# Designing an antibody Fv against ribosomal protein bL12

The target is large ribosomal subunit protein bL12 from Bifidobacterium longum subsp. infantis.

Target sequence: MAKYTNDELLEAFGEMTLVELSEFVKAFEEKFDVEAAAPVAAVAAVAGAAAPAEEEKDEFDVILSAVGDKKIQVIKAVRAITSLGLAEAKALVDGAPKAVLEKAKKEDAEKAKAQLEEAGASVELK

Starting design, with VH and VL each numbered sequentially: VH: EVQLVESGGGLVKPGGSLRLSCAASGFTFSSYTMHWVRQTPEKRLEWVATIGSEPSQTYFPDSVKGRFTISRDNAKNSLYLQMNSLRAEDTAVYYCARQLTDPESNNPIGLDVWGQGTTVTVSS VL: DIVMTQTPLSLSVTPGQPASISCKSSQRLVDDDGKNLLNWYLQKPGQSPQLLIYYASKRFSGVPDRFSGSGSGTDFTLKISRVEAEDVGVYYCMQEYSIPLTFGGGTKVEIK

Folding the sequences together gives this model.
């Protein structure tokens, strides 16, 4: 069925300049009546600097580092984030600095931080 | 069917240790705040420990703080109470209980599910 | 600590007659949403406690309407309009307003 392996095709493409590859992509699109928007982004990323392969941090602890002067509002925010009852949430806030969430995904951690800061608290993501 | 089953109770000498377990089933255990509540021989109910859905959120009365530890294993749907330096006054039936919370306000409703209890006797 | 004081310690009630139990807290139990964080439990003989009333006045699911709760702030009452044999047991109030969570001392209800 296939006359060439993926490795053979990749080797051939690796010998092409970026201009040649761009022209190939256009010819491919015309031949198969398709649009290859995603490969253009991928080629640009490869040709750009290799972003440092930093240990990506996909989980964060949300630390209530200071309460501020609106303690009641901070308590309400903690209850909304954690589903803790009033008694437990008051104790958490009184015990600051204290983690409100642990190992939260980045988007959840940033949302929680924003909610707590809107209530007047100081927050660290670790 | 929502169910909590305690185990691990027994007779222990003063100064000893005991670990209680609570097996949960029929609900999303990881989403609930859980409690331990004990009932003394005089039939008084005493709150002993709370653990939030975040396992580091733990709370204790002064009477057991520093001696008892509460933990949970959400993968096993299990709640634990580690009791150290036990005293005669820790003799009780120990219940695990689920905290029901109003989803709109996050106000506590109450302890809507209790286990059958496990008996701890601290005696020479 | 919030002290919860129940009275009476025991009640002996003729079947079909009303019963009333008082619970007084040493501090107000009202949150800023106006909810009284006070609940009532019944422990029937040989059983675990079961939730009856929450927010001082709301019946939990499946609780008969002969049970009613009232009160606000520091003074709370549980009433049974007509006591039945299945209502025998020990009644406890509990606050969830502040750590430590605390219970009343209990009120034993018996049929005479």
């Amino acid at each position: 069925m296939a006359k060439y392996t993926n490795d053979e095709l990749l080797e051939a493409f690796g010998e092409m300049t970026l201009v040649e590859l761009s022209e190939f992509v256009k010819a491919f699109e015309e031949k198969f009546d398709v649009e290859a928007a995603a490969p253009v982004a991928a080629v640009a990323a490869v040709a750009g600097a290799a972003a440092p392969a930093e240990e990506e941090k996909d989980e964060f602890d949300v630390i209530l580092s200071a309460v501020g002067d609106k303690k009641i509002q901070v308590i309400k925010a903690v209850r909304a984030i954690t589903s803790l009852g009033l008694a437990e949430a008051k104790a958490l806030v009184d015990g600051a600095p204290k983690a409100v969430l642990e190992k939260a995904k980045k988007e959840d951690a940033e949302k929680a931080k924003a909610q707590l800061e809107e209530a007047g608290a100081s927050v660290e993501l670790k | 069917e929502v169910q909590l089953v305690e185990s691990g109770g027994g007779l222990v000498k003063p100064g000893g240790s005991l670990r209680l377990s609570c097996a949960a089933s029929g609900f999303t255990f990881s989403s609930y705040t859980m409690h331990w509540v004990r009932q003394t021989p005089e039939k008084r109910l005493e709150w002993v420990a709370t653990i939030g859905s975040e396992p580091s959120q733990t709370y204790f009365p002064d009477s057991v703080k520093g001696r008892f530890t509460i933990s949970r294993d959400n993968a096993k749907n299990s709640l634990y109470l580690q009791m150290n330096s036990l005293r005669a006054e820790d003799t009780a039936v120990y219940y695990c209980a689920r905290q029901l919370t109003d989803p709109e306000s996050n106000n506590p409703i109450g302890l809507d599910v209790w286990g059958q209890g496990t008996t701890v006797t601290v005696s020479s | 600590d919030i002290v919860m004081t129940q009275t009476p310690l025991s009640l002996s009630v003729t079947p079909g007659q009303p019963a009333s139990i008082s619970c007084k807290s040493s501090q107000r139990l009202v949150d800023d949403d106006g909810k009284n964080l006070l609940n009532w439990y019944l422990q029937k003989p040989g059983q675990s406690p079961q939730l009856l009333i929450y927010y001082a006045s709301k019946r939990f699911s499946g609780v008969p309407d002969r049970f009613s709760g009232s009160g606000s702030g520091t003074d709370f009452t549980l009433k049974i309009s007509r006591v039945e044999a299945e209502d025998v047991g020990v009644y406890y109030c509990m606050q969830e307003y502040s750590i430590p969570l605390t219970f009343g001392g209990g009120t034993k209800v018996e049929i005479k």

All structures and binding outcomes here come from computed models of the complex, not from measurement.

## 1. VH 59, VL 32 and 37

What follows from VH Tyr59→Leu / VL Asp32→Glu / VL Leu37→Tyr? The CDR-H2 tyrosine touches target Glu88 and Ala91; in CDR-L1, the aspartate pairs with target Lys76 and the leucine meets target Leu86.

The variant ranks worse, so the starting sequence remains the working design. No reliable binding arrangement emerges to explain why.

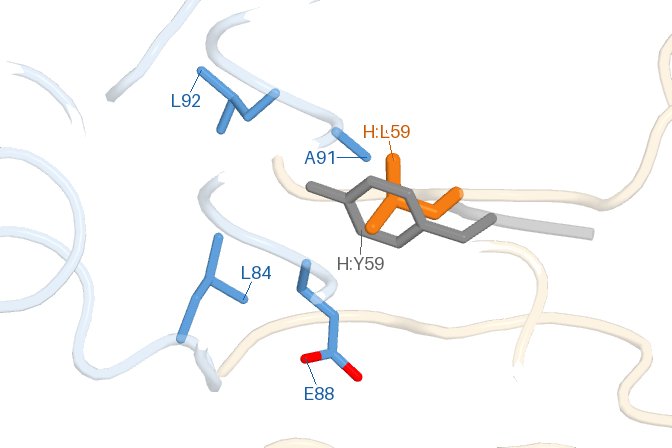
VH Tyr59→Leu near target Glu88 and Ala91, with the old side chain gray, the new orange and target residues blue. Dashes in these pictures mark polar contacts in a single prediction; only those that persist from model to model count as bonds in the text.

## 2. VL 37 and 98

How about VL Leu37→Met / VL Ser98→Phe? The leucine rests against target Leu86, while the CDR-L3 serine only grazes Ala87 and Lys90.

Computed binding goes up, and both substitutions are kept. Methionine retains the Leu86 contact, phenylalanine lies against Lys90, and VL Asp33 gains a salt bridge to target Lys76. These additions may help, but neither substitution is tested alone.

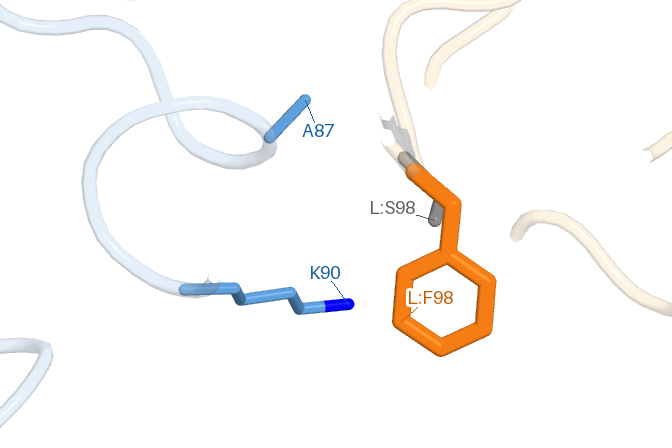
VL Ser98→Phe beside target Ala87 and Lys90.

## 3. VH 54, 56 and 57

What does VH Glu54→Asp / VH Ser56→Glu / VH Gln57→Phe do in CDR-H2? The original glutamate touches target Leu101 and hydrogen-bonds to the backbone of Glu102, a residue the serine also bonds to. The glutamine contacts target Leu84 and Leu92 and bonds to Val100's backbone.

This scores far below the working design, with no dependable placement. Lost hydrogen bonds and extra negative charge near target Glu102 are plausible causes.

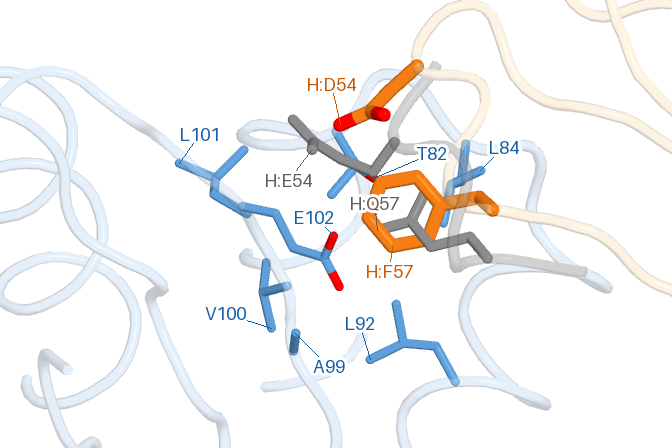
VH Gln57→Phe / VH Glu54→Asp near target Val100, Leu101 and Glu102.

## 4. VH 53 and 54, VL 99

What happens with VH Ser53→His / VH Glu54→Trp / VL Ile99→Trp? The serine hydrogen-bonds to target Ser83, the glutamate meets Leu101 and Glu102, and the CDR-L3 isoleucine covers Ala87 and Glu88.

The modelled interface deteriorates sharply, and its geometry becomes uncertain. Two tryptophans may be too bulky here.

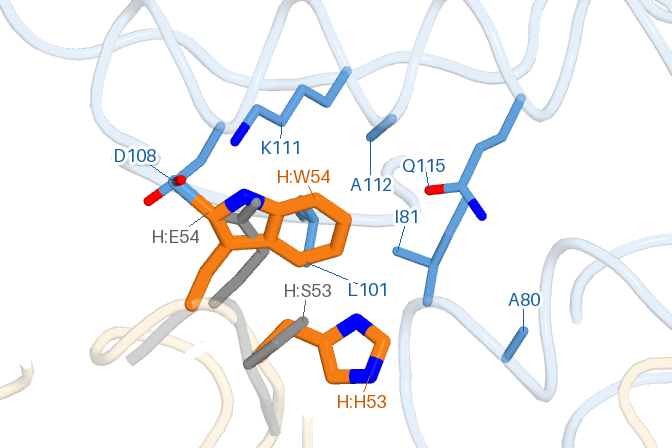
VH Glu54→Trp / VH Ser53→His near target Ile81 and Leu101, with the old binder overlaid on the new pose.

## 5. VL 98 and 99

Does trimming CDR-L3 with VL Phe98→Ser / VL Ile99→Val matter? Phenylalanine touches target Lys90, and isoleucine Ala87 and Glu88.

The ranking hardly moves, and the working design stays. Serine barely reaches Lys90, while valine keeps isoleucine's partners and adds target Ala91. The ring therefore seems dispensable, at least alongside valine.

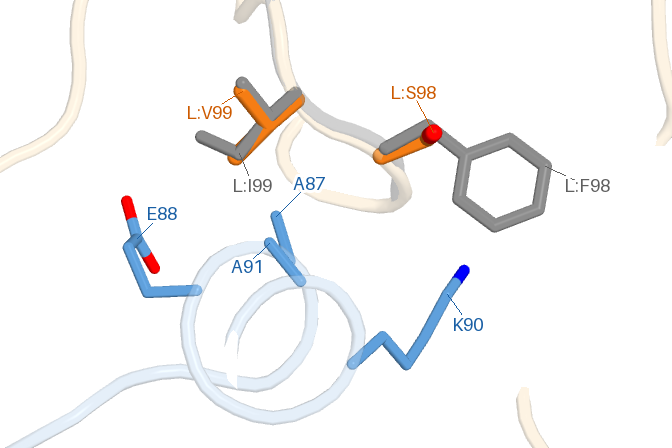
VL Ile99→Val / VL Phe98→Ser near target Ala87 and Lys90, with the old binder overlaid on the new pose.

## 6. VH 53 and 59, VL 32

Where does VH Ser53→His / VH Tyr59→Phe / VL Asp32→Tyr land? The serine bonds to target Ser83, the tyrosine to Glu88's backbone, and the aspartate meets Ile72 and Lys76.

It scores about level and is not adopted. Histidine bonds to target Thr82's backbone, phenylalanine keeps the Glu88 and Ala91 packing, and the new tyrosine covers Ile72, Ile75, Lys76 and Leu86. Added packing may offset lost polar contacts.

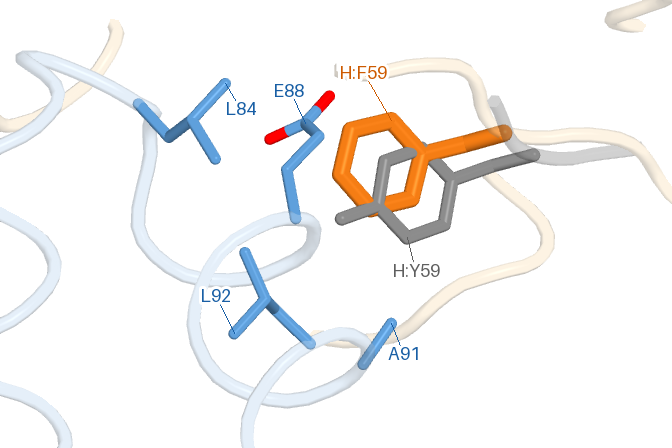
VH Tyr59→Phe among target Leu84, Glu88 and Ala91.

## 7. VL 32 and 98

What would you expect from VL Asp32→Phe / VL Phe98→Ser? The aspartate forms a salt bridge with target Lys76, and the existing phenylalanine leans on Lys90.

The variant probably ranks worse and is set aside. The new ring covers target Ile72, Ile75, Lys76 and Leu86, perhaps too little to repay the lost salt bridge and reduced Lys90 contact.

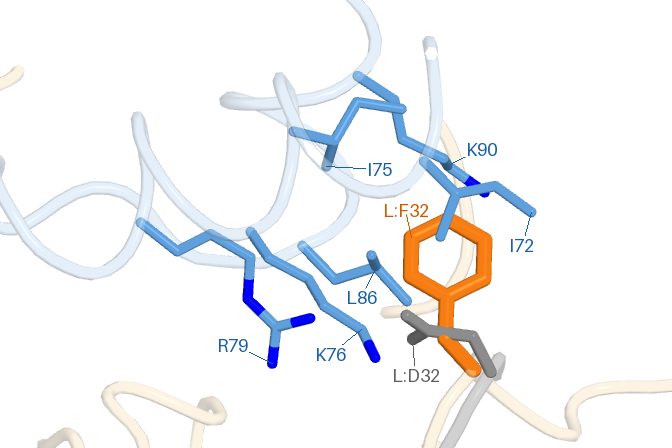
VL Asp32→Phe near target Ile72, Ile75 and Lys76.

## 8. VH 108, VL 97

How does VH Pro108→Met / VL Tyr97→Asp fare? The CDR-H3 proline sits against target Gly85; the CDR-L3 tyrosine touches Leu86 and hydrogen-bonds to Lys90.

Computed binding drops steeply, without a trustworthy pose. Placing charge beside target Leu86 could be costly, as could loosening the proline's loop.

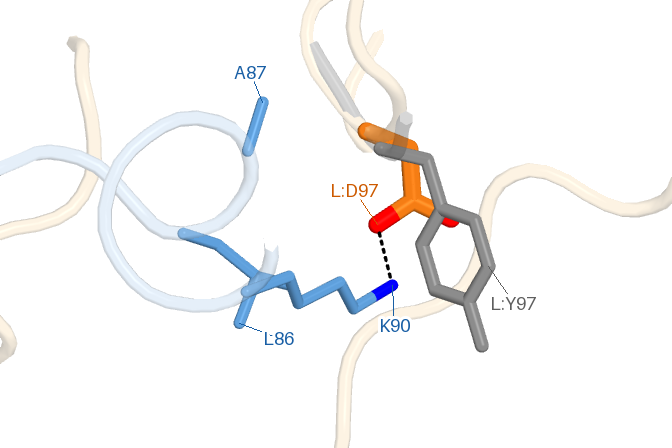
VL Tyr97→Asp beside target Leu86 and Lys90.

## 9. VH 54 and 57, VL 96

And VH Glu54→Ser / VH Gln57→Phe / VL Glu96→Leu? The VH residues bond to the target backbone at Glu102 and Val100, while the CDR-L3 glutamate skims Leu86 and Ala87.

This is predicted to bind far worse, and no convincing complex forms. Phenylalanine cannot reproduce glutamine's side-chain hydrogen bonding, which may contribute.

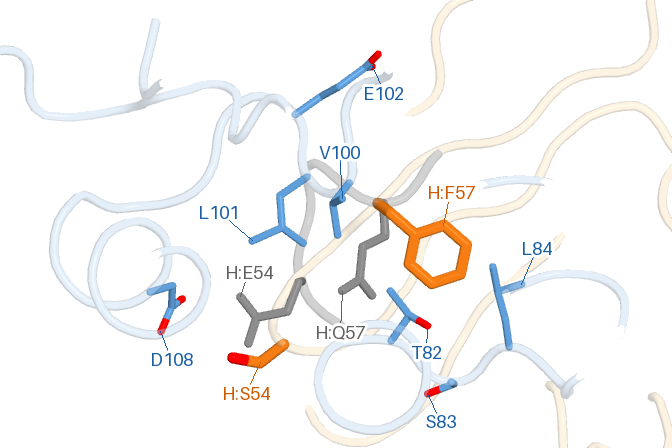
VH Gln57→Phe / VH Glu54→Ser near target Val100 and Glu102, with the old binder overlaid on the new pose.

## 10. VH 99, VL 32 and 98

What comes of VH Gln99→Arg / VL Asp32→Phe / VL Phe98→Ser? The CDR-H3 glutamine has no consistent partner; the VL residues contact target Ile72, Lys76 and Lys90.

The modelled interface improves, and all three enter the working design. Arginine forms a salt bridge with target Glu88, phenylalanine covers the patch around Ile75, and serine hydrogen-bonds to Lys90. Only the arginine distinguishes this from variant 7, so it makes the difference here, plausibly through charge pairing.

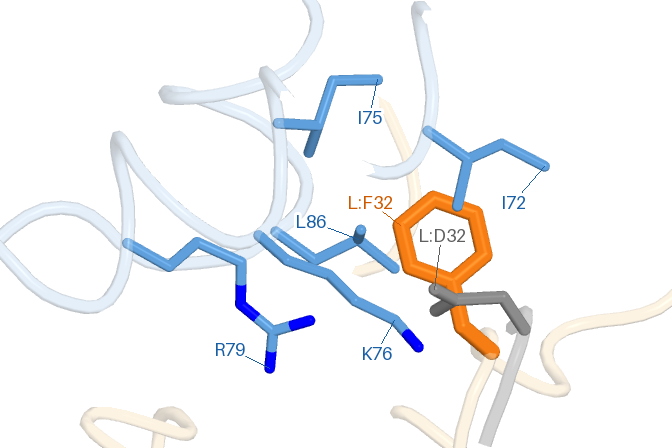
VL Asp32→Phe near target Ile72, Ile75, Lys76 and Leu86.

## 11. VH 33 and 106, VL 98

What about VH Thr33→Gln / VH Asn106→Ser / VL Ser98→Glu? These residues, in CDR-H1, H3 and L3, hydrogen-bond to target Ser83, Arg79 and Lys90 respectively.

The variant scores slightly below the working design. Glutamine finds target Leu84 and Gly85's backbone, but the other two positions lose their bonds, possibly outweighing that gain.

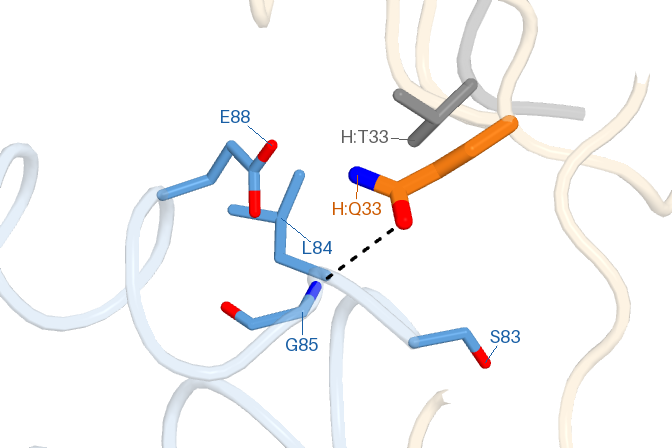
VH Thr33→Gln beside target Ser83, Leu84 and Gly85.

## 12. VH 54 and 57, VL 96

How does VH Glu54→Ile / VH Gln57→Lys / VL Glu96→Leu compare? The VH pair holds the target backbone at Glu102 and Val100; the VL glutamate lies near the like-charged target Glu88.

It ranks worse. Lysine preserves the Val100 bond and leucine removes the like-charge pairing, but isoleucine loses Leu101 and Glu102. That loss, with those of hydrogen bonds to target Ser83, may explain the decline.

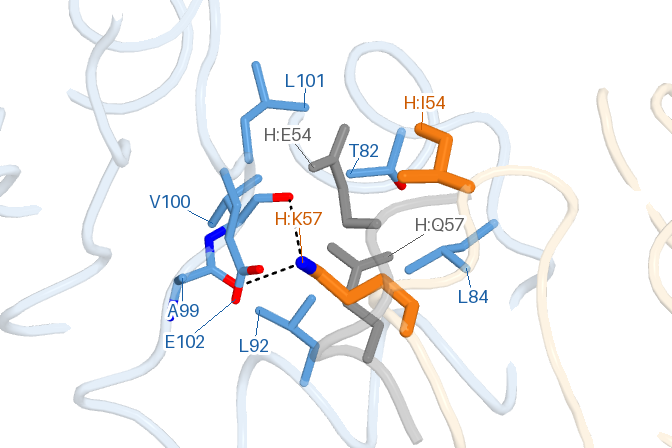
VH Gln57→Lys / VH Glu54→Ile near target Leu92, Val100 and Glu102.

## 13. VL 32, 97 and 98

What is the effect of VL Phe32→Met / VL Tyr97→Trp / VL Ser98→Leu? Phenylalanine covers the patch around target Ile75, tyrosine meets Leu86, and serine bonds to Lys90.

Computed binding falls a long way. With no reliable pose, a disturbed fit around target Leu86 is only a guess.

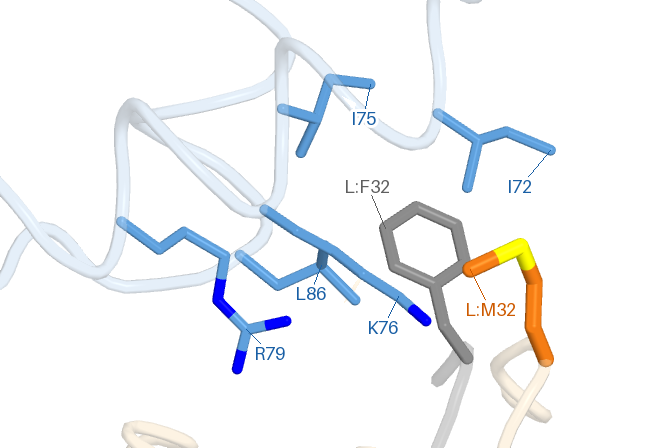
VL Phe32→Met near target Ile72, Ile75 and Leu86.

## 14. VH 99, 101 and 107

How does CDR-H3 respond to VH Arg99→Leu / VH Thr101→Ile / VH Asn107→Asp? Arginine pairs with target Glu88, threonine brushes Ser83, and asparagine hydrogen-bonds to Arg79.

This variant is predicted to bind better and becomes the working design. Leucine makes little contact, but isoleucine packs against Ser83 and aspartate forms a salt bridge with Arg79. Together the changes apparently outweigh losing the Glu88 bridge.

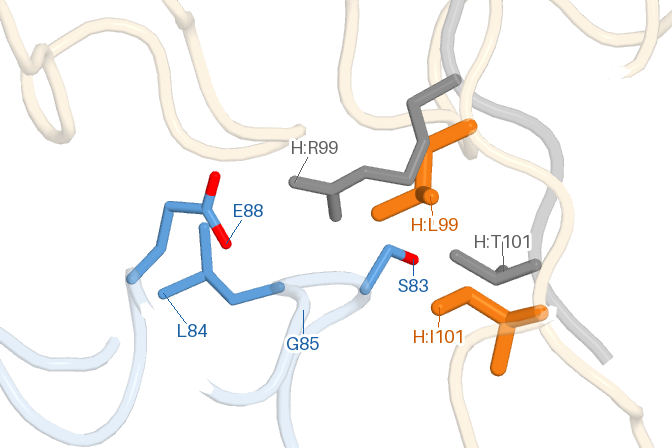
VH Arg99→Leu / VH Thr101→Ile near target Ser83 and Glu88.

## 15. VH 54 and 57

What results from VH Glu54→Leu / VH Gln57→Tyr? The old residues touch target Leu101 and Leu92 and bond to the backbone of Glu102 and Val100.

The variant ranks far worse. Tyrosine keeps a Val100 bond, but the binder shifts and loses its bonds to Glu102, suggesting that this pair helps position the Fv.

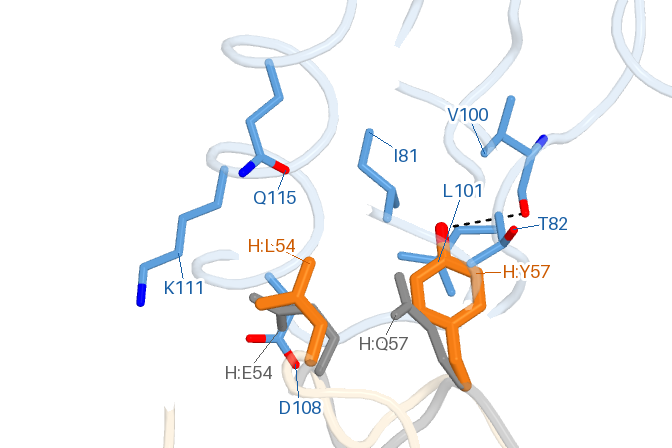
VH Gln57→Tyr / VH Glu54→Leu near target Ile81 and Leu101, with the old binder overlaid on the new pose.

## 16. VH 50 and 108, VL 31

Where would you place VH Thr50→Asn / VH Pro108→Gln / VL Asp31→Ile? The CDR-H2 threonine contacts target Glu88, the proline meets Gly85, and the CDR-L1 aspartate grazes Arg79 and Leu86.

It scores far below the working design and cannot be placed with confidence. Losing the proline is one suspect, as in variant 8.

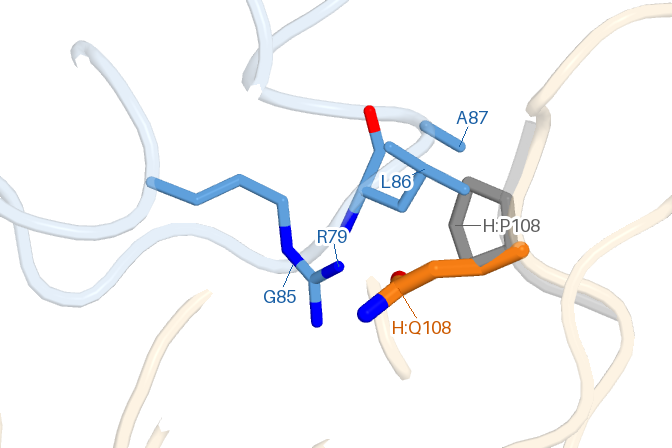
VH Pro108→Gln near target Gly85 and Leu86, with the old binder overlaid on the new pose.

## 17. VH 54, 99 and 106

What does VH Glu54→Gly / VH Leu99→Gln / VH Asn106→Gly bring? Glutamate engages target Leu101 and Glu102, leucine lightly touches Ser83 through Gly85, and asparagine rests on Ala80.

The modelled interface deteriorates greatly. The glycines scarcely reach the target, and glutamine finds no lasting partner. Lost packing and more flexible loops are likely contributors.

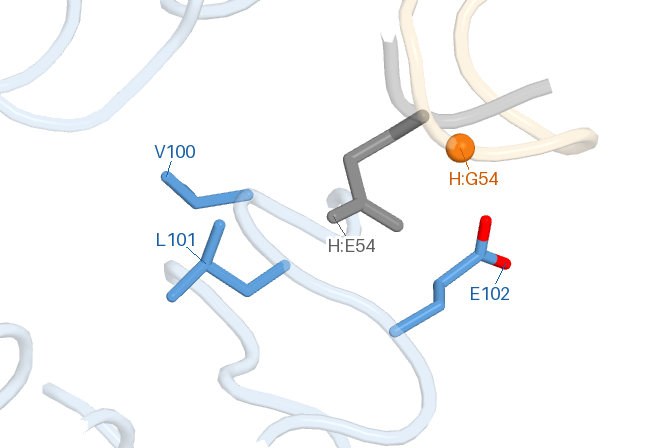
VH Glu54→Gly beside target Val100, Leu101 and Glu102.

## 18. VH 59, VL 96

What happens with VH Tyr59→Lys / VL Glu96→Trp? Tyrosine lies against target Glu88 and Ala91, while glutamate only brushes Leu86 and Ala87.

Computed binding goes down sharply, leaving no credible pose. Removing one ring or crowding in the other could be responsible.

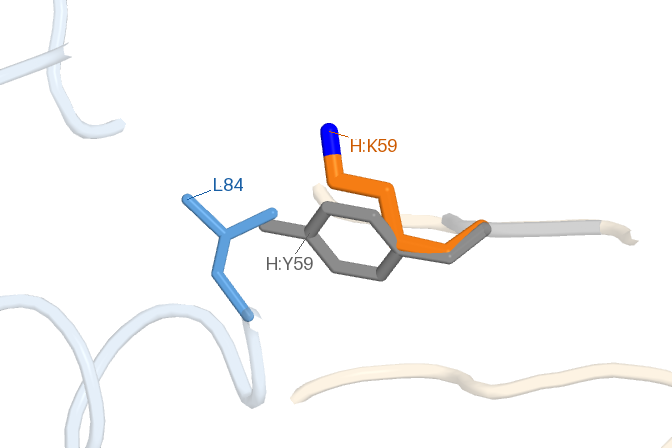
VH Tyr59→Lys near target Leu84, with the old binder overlaid on the new pose.

## What the predictions favor

The best design is variant 14, which builds on variants 2 and 10 and ranks far above the start. It carries VH Gln99→Leu / VH Thr101→Ile / VH Asn107→Asp / VL Asp32→Phe / VL Leu37→Met.

Final sequence: VH: EVQLVESGGGLVKPGGSLRLSCAASGFTFSSYTMHWVRQTPEKRLEWVATIGSEPSQTYFPDSVKGRFTISRDNAKNSLYLQMNSLRAEDTAVYYCARLLIDPESNDPIGLDVWGQGTTVTVSS VL: DIVMTQTPLSLSVTPGQPASISCKSSQRLVDFDGKNMLNWYLQKPGQSPQLLIYYASKRFSGVPDRFSGSGSGTDFTLKISRVEAEDVGVYYCMQEYSIPLTFGGGTKVEIK

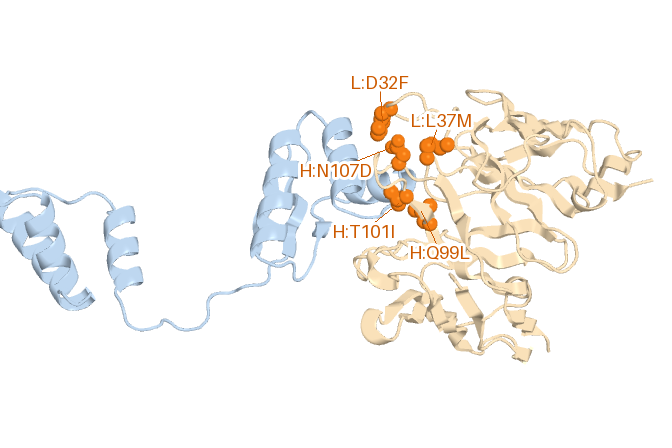
The final complex, with the target pale blue, the binder pale orange and side chains that differ from the start as orange spheres.

Against the target's helices, the predictions favor nonpolar packing bordered by acidic side chains. VL Phe32, VL Met37 and VL Tyr97 surround target Leu86, while VL Asp33 and VH Asp107 pair with target Lys76 and Arg79. Near target Glu88, an aromatic ring at VH 59 and isoleucine or valine at VL 99 appear suitable. Along the target's loop, VH Ile101 and VH Pro108 supply nonpolar contact with Ser83 and Gly85.

From target Val100 to Glu102, the models favor polar side chains that hydrogen-bond to the backbone: VH Gln57 and VH Glu54, despite the latter's nearby like charge. Every variant replacing either ranks lower, though always with other substitutions present. With the same caution, the predictions argue against removing VH Pro108, VL Tyr97 or the ring at VH 59, and against putting tryptophan into CDR-L3.